# Fitting an antibody to a charged bacterial surface

How do you grip a surface made largely of charged and polar side chains? Such groups are comfortable in water, so a binder that covers them has to replace the hydrogen bonds they give up. That was the problem at this site on a bacterial polymerase beta nucleotidyltransferase domain-containing protein, where lysine-bearing helices lie beside an acidic loop.

Target: MYNYFMDKYSPKLNNLFSQFEEIKIVYLFGSQATKRTAPLSDYDFALYLDPKITVNRKKEIMLTLIAEISKILQTNKIDLILLNDSIFPLLKFNILKEGILIYQKSPYKILVESAIYNEYFDFKVFSQSYSL

Starting antibody Fv: VH: EVQLQESGPSLVKPSQTLSLTCSVTGDSITSGRRSWIRKFPGNKLEYMGYIGSAGSTNYHPSLKSRISITRDTSKNQYYLQLNSVTTEDTATYYCARGPGDYWGQGTSVTVSS VL: DIVLTQSPATLSVTPGDSVSLSCRASQSVYEVLHWYQQKSHESPRLLIKYADMLMSGIPSRFSGSGSGTDFTLSINSVETEDFGMYFCQQTYEKPYTFGGGTKLEIK

Folding the sequences together gives this model.
Amino acid sequence: MYNYFMDKYSPKLNNLFSQFEEIKIVYLFGSQATKRTAPLSDYDFALYLDPKITVNRKKEIMLTLIAEISKILQTNKIDLILLNDSIFPLLKFNILKEGILIYQKSPYKILVESAIYNEYFDFKVFSQSYSL
Amino acid sequence: EVQLQESGPSLVKPSQTLSLTCSVTGDSITSGRRSWIRKFPGNKLEYMGYIGSAGSTNYHPSLKSRISITRDTSKNQYYLQLNSVTTEDTATYYCARGPGDYWGQGTSVTVSS
Amino acid sequence: DIVLTQSPATLSVTPGDSVSLSCRASQSVYEVLHWYQQKSHESPRLLIKYADMLMSGIPSRFSGSGSGTDFTLSINSVETEDFGMYFCQQTYEKPYTFGGGTKLEIK
Repeated sequence: MYNYFMDKYSPKLNNLFSQFEEIKIVYLFGSQATKRTAPLSDYDFALYLDPKITVNRKKEIMLTLIAEISKILQTNKIDLILLNDSIFPLLKFNILKEGILIYQKSPYKILVESAIYNEYFDFKVFSQSYSL
Repeated sequence: EVQLQESGPSLVKPSQTLSLTCSVTGDSITSGRRSWIRKFPGNKLEYMGYIGSAGSTNYHPSLKSRISITRDTSKNQYYLQLNSVTTEDTATYYCARGPGDYWGQGTSVTVSS
Repeated sequence: DIVLTQSPATLSVTPGDSVSLSCRASQSVYEVLHWYQQKSHESPRLLIKYADMLMSGIPSRFSGSGSGTDFTLSINSVETEDFGMYFCQQTYEKPYTFGGGTKLEIK
């Protein structure tokens, strides 16, 4: 792993994420996680947020995180996605398999990962049942 | 503009409870952590603790047995209670956002008989 | 608890001098260290976060450096409004702690 990233950025990112009680888990994924990066690589983060927050609070957190992460990493090539909803089960599964866990609160790692694995296997069984 | 303003008594007798209010304007107190910090005579700062955006609390270990931080979101206020005060609790008390992004004006509290 | 030791305790300078203020941590805080200014009769003001990130509205004569255990706040060409107390703070590990402060005063 990315000793420079862990020494230079992870402590600052952890401090940032800890300021938001609603942030429960964060993965780094994409080209940085797969070690296929050139110097201008994107940083992709997958977050699980408290499901009880309002839509407006979610937007506020996401905008704040984009601004603050960009300052910490000194780049605007940042993408944030939510594990809570709206992405395909295969993408979520690949994030767990190939991504790097950089922030978590107990017990959300177990809860979230179990749910994503179950969703993926349900999707896989469904897809195989409808061969067209 | 975000503003924080402390209010409460300036004199408290030993063994009593110190109660302070932080009134916040320009920002919702649920937007992030809301902290209490105090400065002792001699310029020593102590981070006393916080109440988080969803209402969970975290306290300095040395104060944990006698500190309480609470809030009233409808008034956009949060509160400090410090029980069983001694003269060593004499300080200027500040409310703050996060670890110290914004600070109130501070309120001087003397603990004396 | 992580102890932050600031030195010198007092720094006497003439306006126009350039100065460096030191903050030393009892264990590594990586770069999760912040600098505050407190002028007489005012509240503390955040100058720099994460060791070297200058806050919006803070004059460019202020800068920060360091990582791990040794940190420096630098002021190029001190101005009369810069006199006051300076504190470092770590938020790497709870409880969050402050340094004892450096008083910057006119010579």

All structures and outcomes here were computed, and none was checked by experiment. Antibody residues are marked HC (heavy chain) or LC (light chain) and numbered sequentially along each chain, while unmarked residues belong to the target. Each trial edited the template, meaning the best design so far.

## Trial 1: HC A54->E

HC A54, in CDR-H2, rested against E21 and hydrogen-bonded to it through the backbone. With glutamate here, the design scored far below the template.

No reliable binding pose emerged. An added acid beside E21 and E22 may have been unwelcome in this version of the interface.

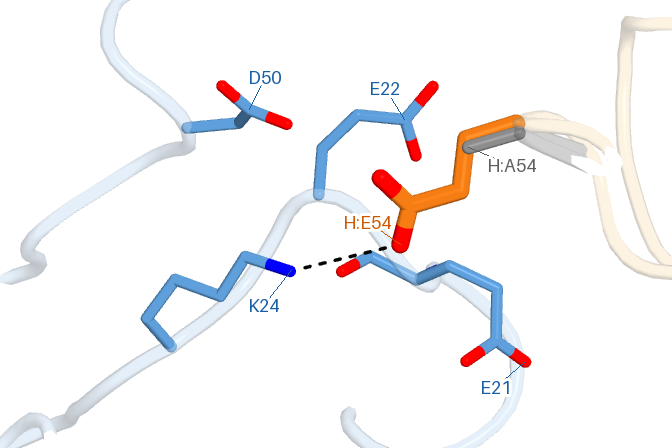
HC A54->E near E21, E22, K24 and D50, with the old side chain gray, the new one orange and target residues blue. These views use one predicted model apiece and draw its polar contacts as dashes; the description keeps to bonds found in a majority of the models.

## Trial 2: LC Y50->N

LC Y50, in CDR-L2, lay against K12, N15 and I72 and hydrogen-bonded to N15. Asparagine was predicted to impair binding severely.

The antibody's placement became uncertain. Asparagine can form hydrogen bonds, but probably lacked the ring's reach and breadth.

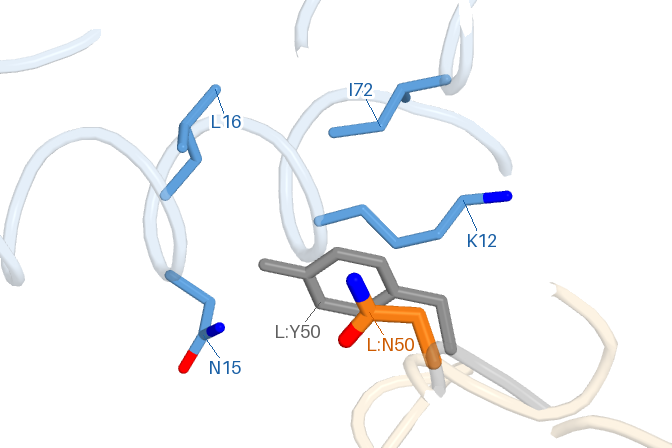
LC Y50->N overlaid on the template's pose, with K12, N15, L16 and I72.

## Trial 3: HC R33->Y and HC S56->K

HC R33, in CDR-H1, touched Q19 and hydrogen-bonded to the backbone of S18, while HC S56, in CDR-H2, hydrogen-bonded to E21. The pair of edits scored far below the template.

The variant had no dependable pose, and the two edits could not be judged separately.

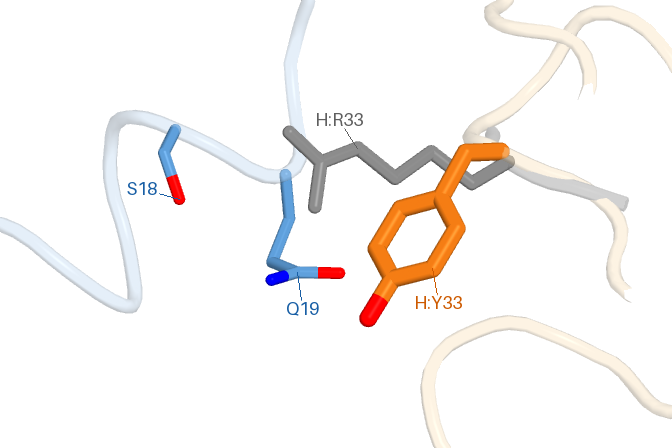
HC R33->Y overlaid on the template's pose, with S18 and Q19.

## Trial 4: LC V32->P

LC V32, in CDR-L1, nestled against P11, K12 and N15. Proline brought a steep drop in predicted binding.

No trustworthy complex was found. Proline restricts the backbone and removes its amide hydrogen, which may have distorted the loop.

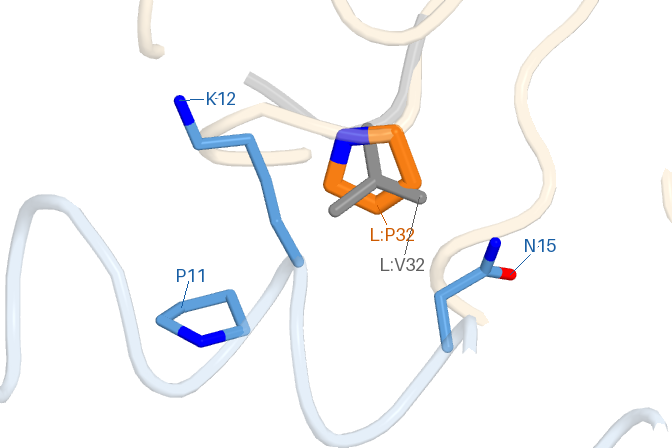
LC V32->P overlaid on the template's pose, with P11, K12 and N15.

## Trial 5: LC Y50->L

Leucine replaced the tyrosine that covered K12, N15 and I72 and hydrogen-bonded to N15. This design fell far below the template.

Its pose was unresolved. Taken with trial 2, this suggested that neither a smaller polar group nor a purely greasy one could replace tyrosine's ring and hydroxyl.

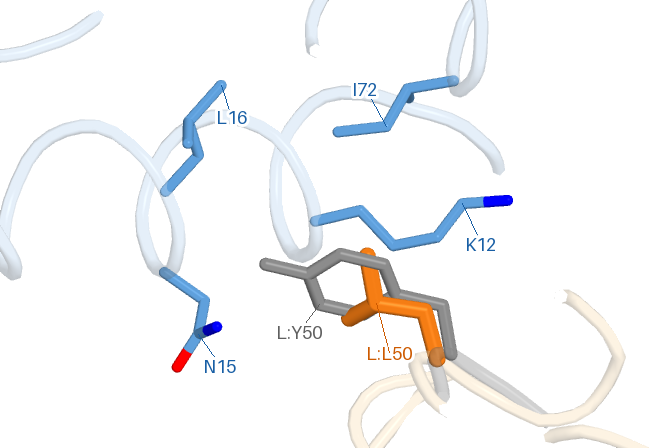
LC Y50->L overlaid on the template's pose, with K12, N15, L16 and I72.

## Trial 6: HC G52->W and HC S53->K

In CDR-H2, HC G52 only grazed E21, while HC S53 hydrogen-bonded to E22 and, through its backbone, to E21. Together the edits were predicted to impair binding greatly.

The antibody found no convincing position. The bulkier side chains may have crowded the loop, though either alone could have been responsible.

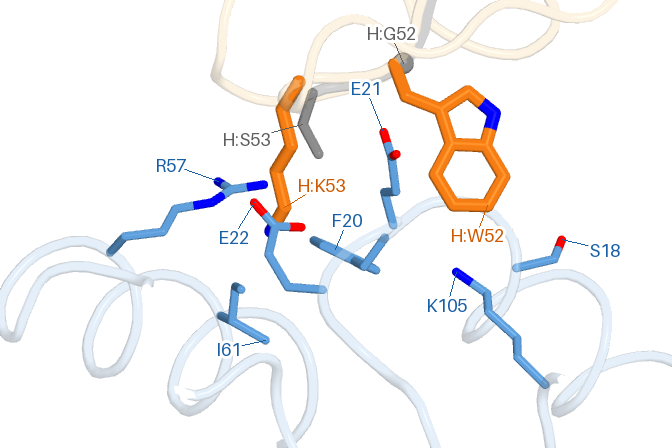
HC G52->W and HC S53->K overlaid on the template's pose, with target residues including E21, E22 and R57.

## Trial 7: HC S56->R

HC S56 offered a short hydrogen bond to E21. Its replacement by arginine scored below the template.

Arginine leaned on E21 without forming a salt bridge or keeping the hydrogen bond, and HC S53 lost its backbone bond to E21. Opposite charge was apparently not enough without suitable geometry.

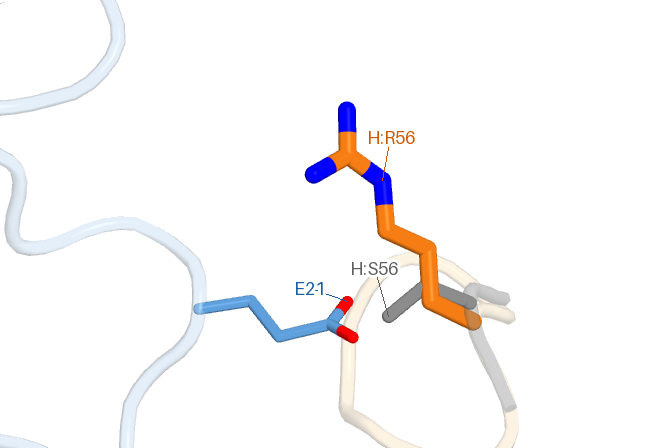
HC S56->R beside E21.

## Trial 8: HC S56->R and LC K49->L

The same replacement of the serine bonded to E21 was paired with an edit at LC K49, a framework residue salt-bridged to E68. Predicted binding dropped sharply.

Unlike trial 7, this variant had no credible pose. That implicated the LC edit, at least in this combination, perhaps because leucine cannot pair with E68.

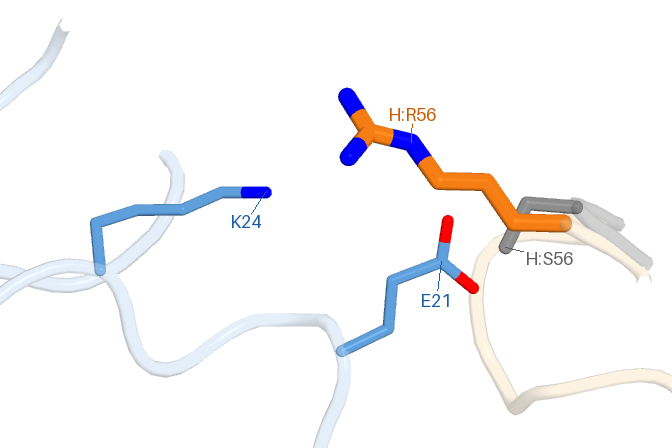
HC S56->R overlaid on the template's pose, with E21 and K24.

## Trial 9: HC S31->Q

HC S31, in CDR-H1, hydrogen-bonded to R57 through its backbone. Glutamine scored far below the template.

The pose became unreliable. A backbone bond could in principle survive this edit, so the contacts did not explain the loss.

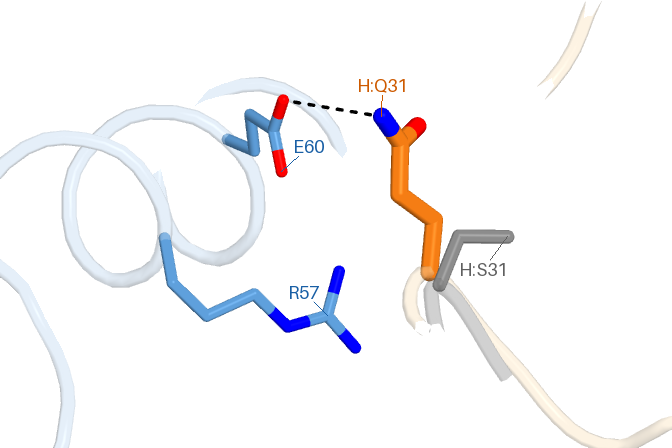
HC S31->Q near R57 and E60.

## Trial 10: HC R33->L

HC R33 reached the backbone of S18 and lay against Q19. Leucine was predicted to improve binding, and this design became the template.

HC L33 kept the Q19 contact but not the S18 bond. New hydrogen bonds joined the backbone of HC T30 to R57, the backbone of HC G55 to E21, and HC S53 to the backbone of E21, while the salt bridge from LC K49 to E68 disappeared. The shorter side chain may have let the HC loops settle closer.

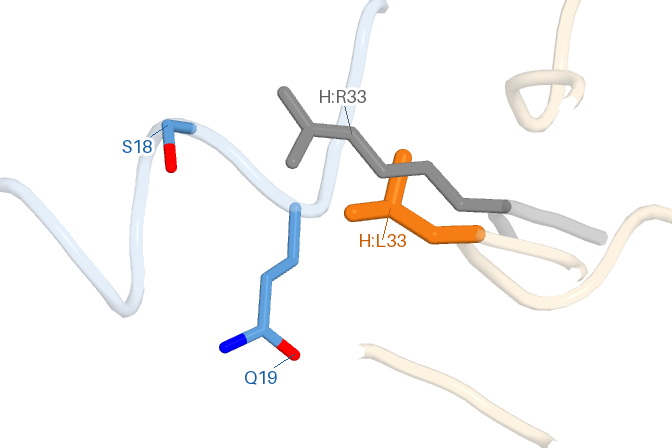
HC R33->L near S18 and Q19.

## Trial 11: HC S56->T

Threonine added a methyl group to the serine that hydrogen-bonded to E21. The result scored far below the new template.

The pose shifted, leaving HC T56 without a consistent target contact. Also lost were the bond from HC S31 to R57, the bond from HC S53 to the E21 backbone, and the contact between LC Y92 and P11. Branching so near the backbone may have suited this loop poorly.

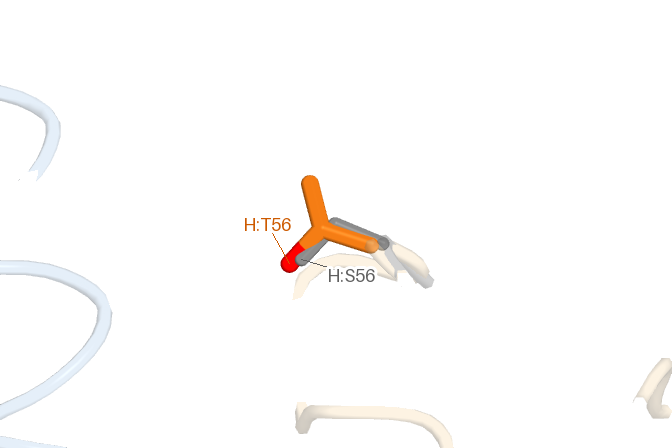
HC S56->T, with the old binder overlaid on the new pose and no target residue near enough to draw.

## Trial 12: HC A54->E and HC S56->H

Both original residues held E21: HC A54 by direct contact and a backbone bond, HC S56 by a hydrogen bond. The double edit scored above the template and was carried forward.

HC H56 both rested on E21 and hydrogen-bonded to it. HC E54 kept alanine's contacts and formed a salt bridge with K24, despite sitting near the like charges of E21 and D50. Elsewhere, LC T91 lost a backbone bond to N15.

The same glutamate had fared badly in trial 1, so HC L33, HC H56 or both may have changed its setting. Neither new edit could be credited alone.

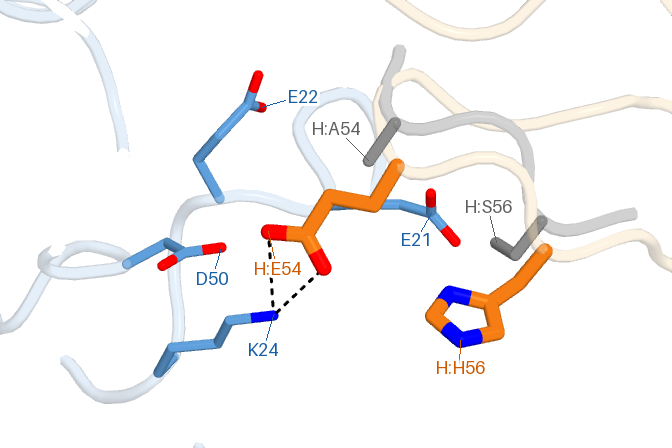
HC A54->E and HC S56->H near E21, E22, K24 and D50.

## Trial 13: LC Y92->F

LC Y92, in CDR-L3, lay against P11. Phenylalanine left predicted binding essentially unchanged, and the template kept its tyrosine.

The new ring still touched P11, suggesting that the hydroxyl contributed little.

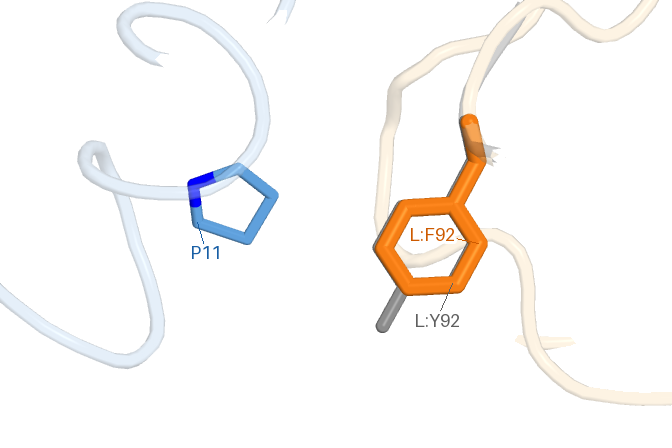
LC Y92->F beside P11.

## Trial 14: HC G52->D and LC T91->D

HC G52 made only glancing contact with E21, and LC T91, in CDR-L3, hydrogen-bonded to N15. The two aspartates scored far below the template.

No reliable pose remained. Repulsion from E21 or a disturbed bond to N15 could explain this, but the effects were not separated.

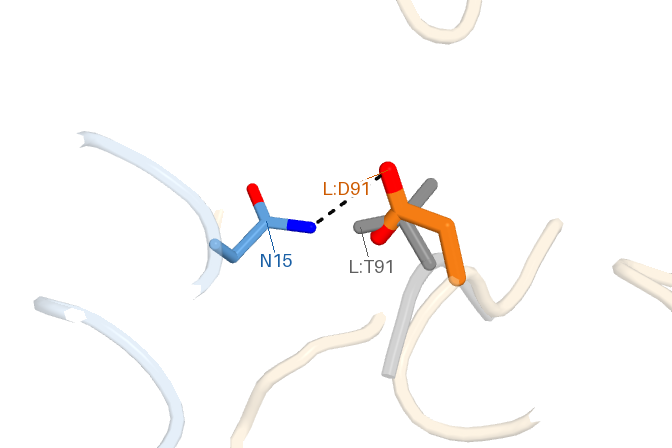
LC T91->D beside N15.

## Trial 15: HC G32->I

HC G32, in CDR-H1, scarcely reached Q19 and R57. Isoleucine was predicted to improve binding and was kept.

It fitted against Q19 and F20, probably filling space that glycine had left empty. HC L33 gained a backbone-to-backbone hydrogen bond with Q19, while HC E54 came into contact with D50 and close to the like charge of E22.

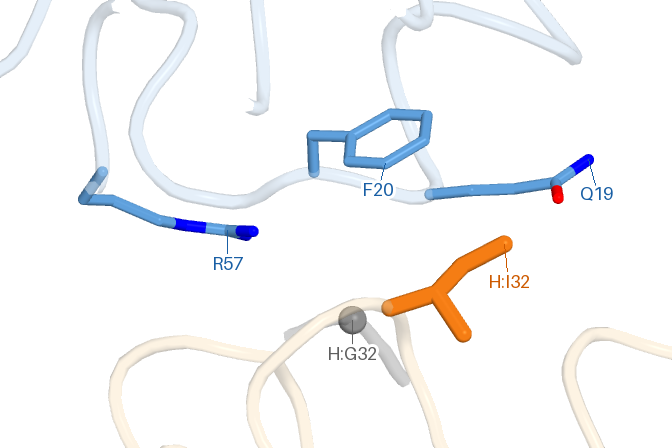
HC G32->I near Q19, F20 and R57.

## The resulting design

The best design carried HC G32->I, HC R33->L, HC A54->E and HC S56->H. It scored far above the starting antibody, with a confidently predicted interface.

Final sequence: VH: EVQLQESGPSLVKPSQTLSLTCSVTGDSITSILRSWIRKFPGNKLEYMGYIGSEGHTNYHPSLKSRISITRDTSKNQYYLQLNSVTTEDTATYYCARGPGDYWGQGTSVTVSS VL: DIVLTQSPATLSVTPGDSVSLSCRASQSVYEVLHWYQQKSHESPRLLIKYADMLMSGIPSRFSGSGSGTDFTLSINSVETEDFGMYFCQQTYEKPYTFGGGTKLEIK

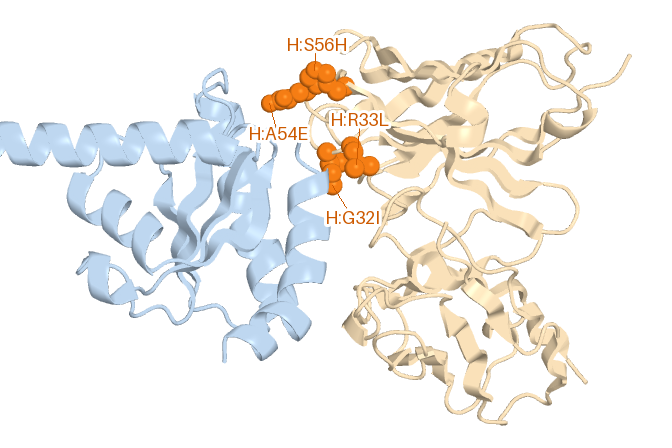
The final complex, with the target pale blue, the binder pale orange and side chains that differ from the start as orange spheres.

## What this target wants

Around Q19 and F20, the predictions favor medium-sized hydrophobic side chains, HC I32 and HC L33, with the neighboring backbone bonded to R57. At E21 and E22 they favor a hydrogen-bonding CDR-H2 that retains HC G52 and HC S53. HC E54, which reaches K24, and HC H56 are favored as a pair, on a design that already has HC L33.

On the helical patch, the predictions favor keeping LC Y50 across K12, N15 and I72, and LC V32 against P11, K12 and N15. In the final model, LC T91 hydrogen-bonds to N15 and LC E31 pairs with K8 and K12. Either tyrosine or phenylalanine serves at LC 92.

They disfavor asparagine or leucine at LC 50, proline at LC 32, glutamine at HC 31, and arginine or threonine at HC 56. They also caution against choosing by charge alone: arginine beside the acidic loop scored below its template, while the best design placed a glutamate there.